The starting design is a 64-residue helical minibinder set against the bulb-type lectin domain of putative lectin L633 from Acanthamoeba polyphaga mimivirus.

Starting binder: MSELERLKEEARFYLRILKGFMGDSEAMRKRAYEAEHEEDVDRLRRIVENLRNIVIYYEREANQ

Target: EIVSNGDNVLQQQQSLINGDFAASIQLDGNLCISNTKNQSVLWCSNSAELGQAPYFLLLRSDGNMCIQDSHNNPTWCSGVIGGQSPWKATLQSDGDLCINDYLGQELWCATR

The binder's third helix lies along target residues Pro74 to Gly79 and reaches the target's Arg60 and Asp62, while its second helix rests against target Glu49 and Leu50. All structures here are computed, so every effect on binding is a prediction rather than a measurement.

## Ile54→Trp

Binder Ile54, in helix 3, nestles against target Pro74, Thr75 and Trp76. Does Ile54→Trp leave predicted binding better or worse?

Worse. The candidate has no reliable placement on the target, perhaps because the bulky indole cannot fit where isoleucine does.

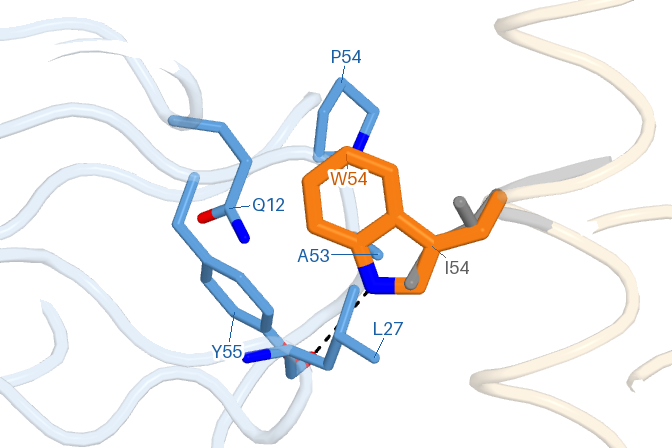
Ile54→Trp, with the old binder overlaid on the new pose: old side chain gray, new orange, and target Gln12, Leu27, Ala53, Pro54 and Tyr55 blue. In every panel, a dashed line is a polar contact in that particular model; the discussion ignores those that don't recur across predictions.

## Arg31→Val

In helix 2, binder Arg31 leans on target Leu50. Does Arg31→Val raise predicted binding?

It doesn't; it lowers it. Valine still touches Leu50, but binder Lys30 no longer does. A short, branched side chain may suit this helix poorly.

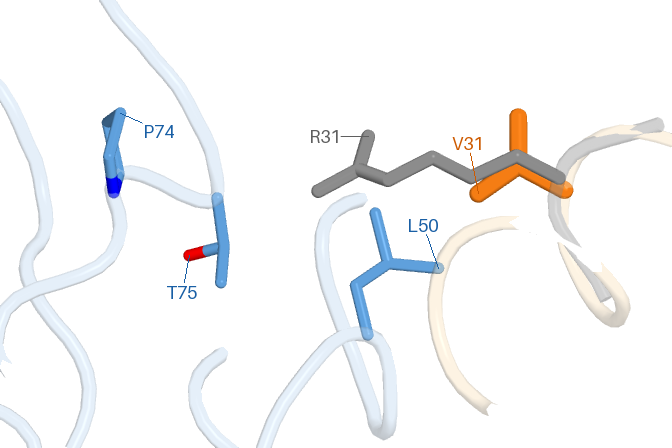
Arg31→Val beside target Leu50, Pro74 and Thr75.

## Asp42→Glu

Binder Asp42, in helix 3, has no lasting target contact. Is modelled binding gained or reduced with Asp42→Glu?

Neither; it is about unchanged, and aspartate stays. The longer acid finds no partner either, although binder Ala27 now meets target Leu50.

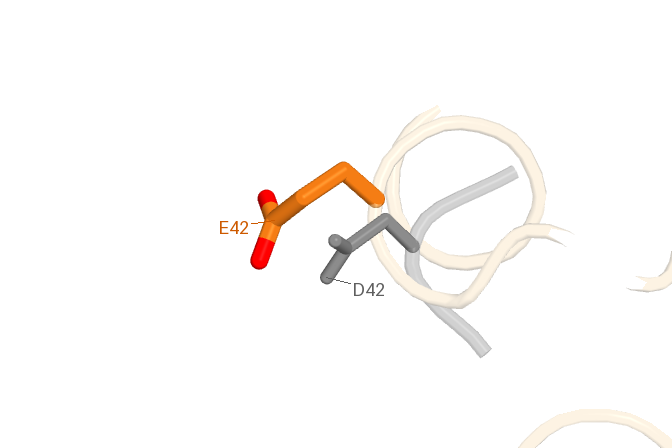
Asp42→Glu, with no target residue close enough to draw.

## Arg60→Tyr

The binder's Arg60, late in helix 3, forms a salt bridge with target Asp62 and hydrogen-bonds to the target's Val80 backbone. Would skipping Arg60→Tyr mean missing a better predicted binder?

Yes; this candidate becomes the running best. Tyrosine lies against Asp62 with neither polar link, suggesting that a broad ring serves better here than a flexible, charged chain.

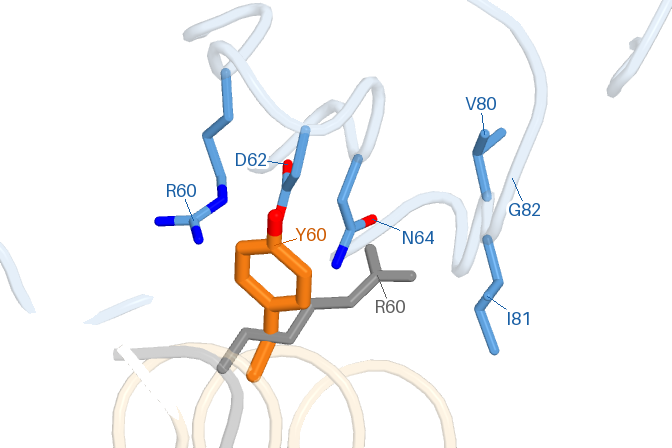
Arg60→Tyr among target Arg60, Asp62, Asn64 and Val80.

## Tyr60→His

Binder Tyr60 now rests on target Asp62. With Tyr60→His, should we expect better or worse binding than the running best?

Worse, by prediction. Histidine keeps the contact and adds a hydrogen bond to Asp62, so ring size may matter more than polar pairing with that acid.

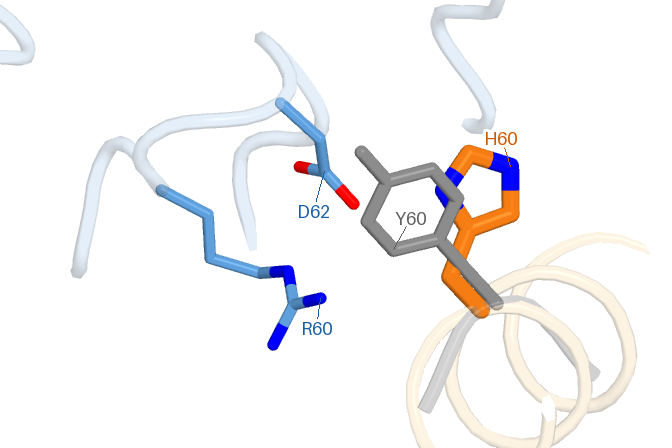
Tyr60→His beside target Arg60 and Asp62.

## Arg31→Tyr and Tyr60→Arg

In the running best, Arg31 touches target Leu50 and hydrogen-bonds to the target's Thr75 backbone, while Tyr60 meets target Asp62. Do Arg31→Tyr and Tyr60→Arg together raise computed binding?

They don't; they lower it sharply. Tyr31 preserves both contacts, and arginine restores the Asp62 salt bridge. Undoing the earlier gain at position 60 probably contributes, but this pair cannot isolate either mutation's share.

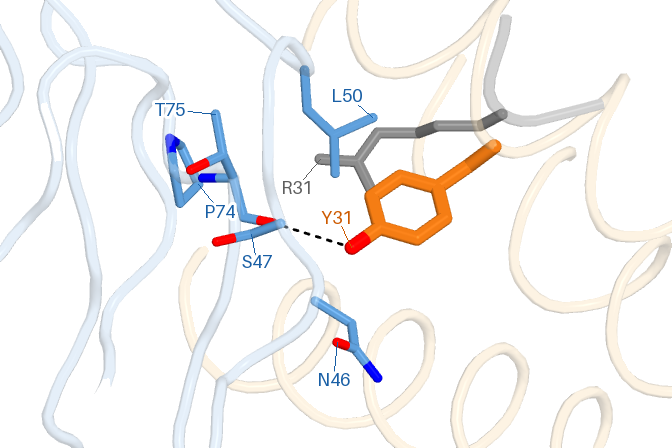
Arg31→Tyr near target Asn46, Leu50, Pro74 and Thr75.

## Tyr57→Ser

Binder Tyr57, in helix 3, covers target Arg60, Cys66, Pro74 and Cys77. Is predicted binding gained or reduced with Tyr57→Ser?

Reduced. Serine reaches only the target's Arg60, adding a hydrogen bond through its own backbone. Uncovering the nonpolar proline and cysteines is the likely cost.

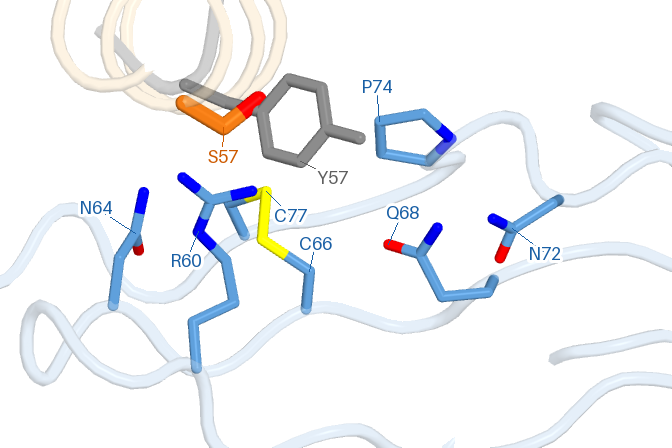
Tyr57→Ser facing target Arg60, Cys66, Pro74 and Cys77.

## Asn53→Gly

Binder Asn53, in helix 3, lies along target Cys77 to Gly79, hydrogen-bonding to the backbone of Cys77 and Ser78. If we drop Asn53→Gly from the panel, do we miss a better predicted binder?

We do, and it becomes the running best. Glycine's backbone hydrogen-bonds to target Asn64, binder Ile54 reaches Cys77, and binder Tyr60 bonds to target Ser61. Although glycine usually destabilizes helices, removing the side chain may let this one settle closer.

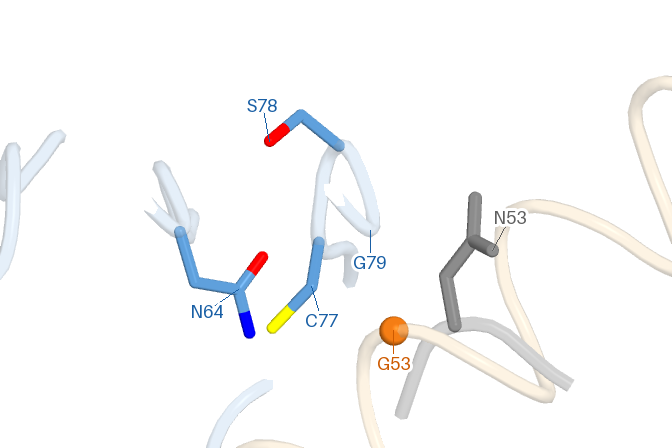
Asn53→Gly beside target Asn64, Cys77, Ser78 and Gly79.

## Lys30→Phe and Ile54→Glu

Binder Lys30, in helix 2, touches target Leu50 and hydrogen-bonds to the target's Ala48 backbone; binder Ile54 meets target Pro74, Trp76 and Cys77. Do Lys30→Phe and Ile54→Glu leave modelled binding better or worse?

Far worse, and where the binder sits becomes uncertain. Forcing a charge onto the nonpolar patch beneath position 54 is a plausible cause, though phenylalanine may also contribute.

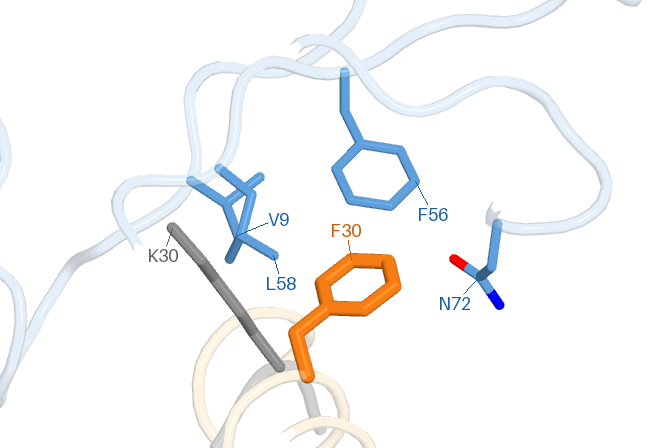
Lys30→Phe, with the old binder overlaid on the new pose, near target Val9, Phe56, Leu58 and Asn72.

## Ala27→Leu and Arg31→Leu

On the binder's second helix, Ala27 touches target Leu50 and Arg31 hydrogen-bonds to the target's Thr75 backbone. Do Ala27→Leu and Arg31→Leu raise predicted binding?

They do, greatly, and both join the running best. Leu27 sits against Leu50, which Leu31 only grazes. Binder Lys30, Arg46 and Asn50 gain hydrogen bonds to the target backbone at Glu49, Cys44 and Thr75, respectively. Better nonpolar cover around Leu50 may explain the gain, but neither leucine can be credited alone.

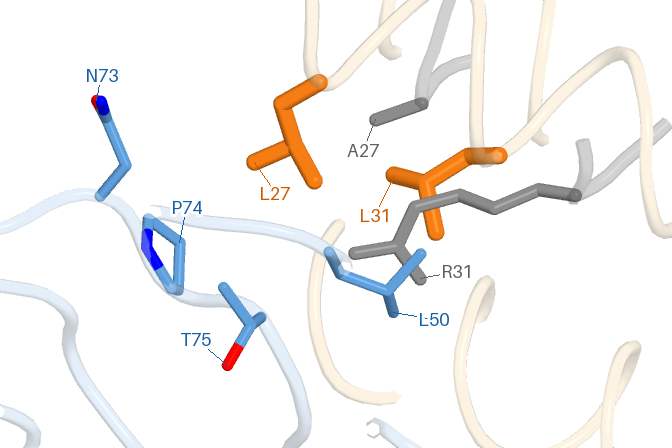
Ala27→Leu and Arg31→Leu near target Leu50, Asn73, Pro74 and Thr75.

## Arg46→Gln

Binder Arg46, in helix 3, lies against target Trp43 and hydrogen-bonds to the target's Cys44 backbone. Is computed binding gained or reduced with Arg46→Gln?

Neither; it holds roughly level, so arginine stays. Glutamine leaves Trp43 but bonds to the backbone of target Cys44 and Ser45, apparently an even trade.

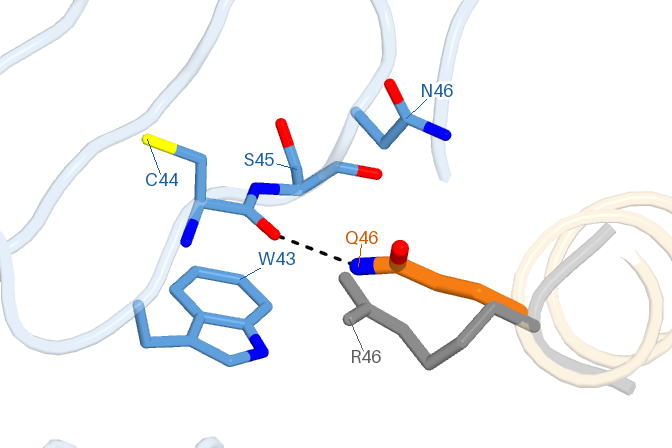
Arg46→Gln beside target Trp43, Cys44, Ser45 and Asn46.

## Asp42→Gly

Binder Asp42 still lacks a steady partner on the target. Would passing over Asp42→Gly cost us a better binder?

No; predicted binding is about the same. Glycine makes no lasting contact either, consistent with a position outside the interface.

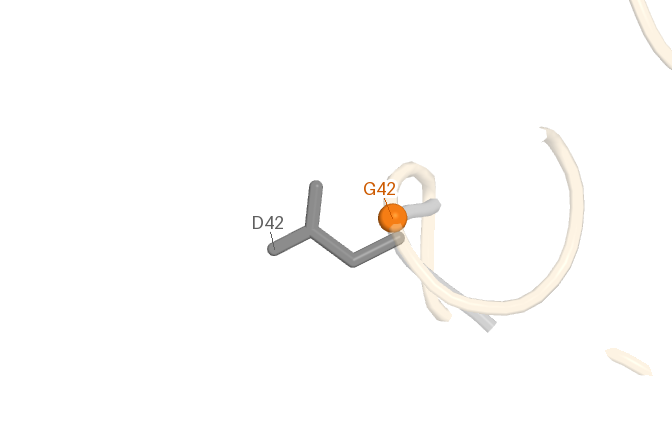
Asp42→Gly, with no target residue within drawing distance.

## Glu26→Asp and Arg46→Gln

Binder Glu26, in helix 2, has no regular target contact, while binder Arg46 engages target Trp43 and Cys44. Do Glu26→Asp and Arg46→Gln leave predicted binding better or worse?

Neither; it looks about equal, and the running best stands. Asp26 remains unengaged. Gln46 bonds to target Cys44, Ser45 and Asn46, and binder Arg43 also reaches Asn46. These polar contacts may merely replace bonds to water.

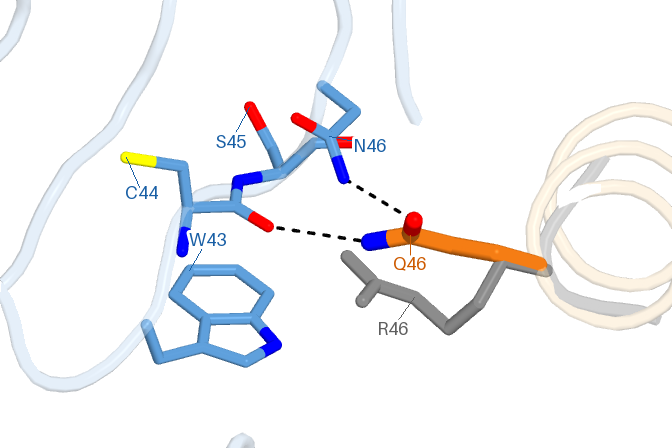
Arg46→Gln alongside target Trp43, Cys44, Ser45 and Asn46.

## Tyr57→Leu

Binder Tyr57 now contacts target Arg60, Cys66 and Pro74 and hydrogen-bonds to the target's Asn72 backbone. Does Tyr57→Leu raise modelled binding?

It doesn't; the prediction is essentially flat, and tyrosine stays. Leucine loses the hydrogen bond but keeps the other contacts and adds target Cys77. Set beside serine, this suggests that nonpolar bulk matters more than the ring or hydroxyl.

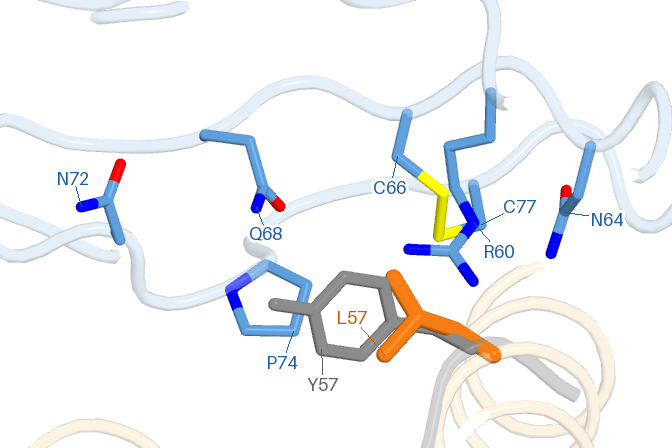
Tyr57→Leu facing target Arg60, Cys66, Asn72, Pro74 and Cys77.

## What the target asks of a binder

The overall best carries Ala27→Leu, Arg31→Leu, Asn53→Gly and Arg60→Tyr, and is predicted to bind far better than the start.

Final binder: MSELERLKEEARFYLRILKGFMGDSELMRKLAYEAEHEEDVDRLRRIVENLRGIVIYYEYEANQ

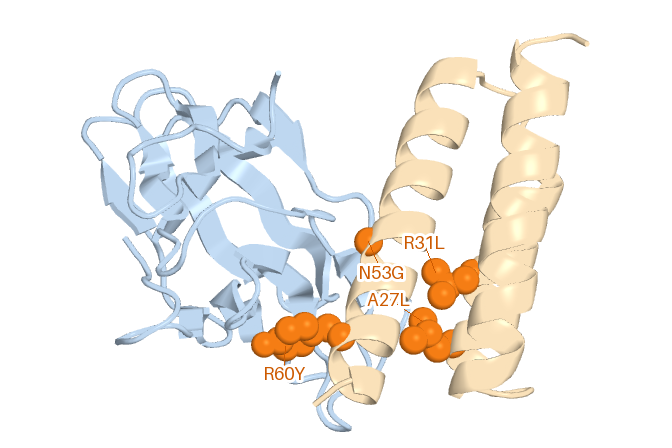
The final complex, with the target pale blue, the binder pale orange and side chains changed from the start as orange spheres.

The predictions favor a third helix with nonpolar side chains over the target's Pro74, Cys66 and Cys77: isoleucine at binder position 54, and tyrosine or leucine at 57. They prefer glycine to asparagine at 53, tyrosine to arginine or histidine at 60, and paired leucines at 27 and 31 near target Leu50.

Binder Asn50 bonds to the target backbone and binder Glu61 pairs with target Arg60, though neither is tested by mutation. Binder position 46 accepts arginine or glutamine, and 42 appears indifferent.

The predictions argue against tryptophan at 54, serine at 57, valine at 31, and phenylalanine at 30 combined with glutamate at 54. Overall, they seem to favor close fit and nonpolar cover over extra hydrogen bonds or salt bridges.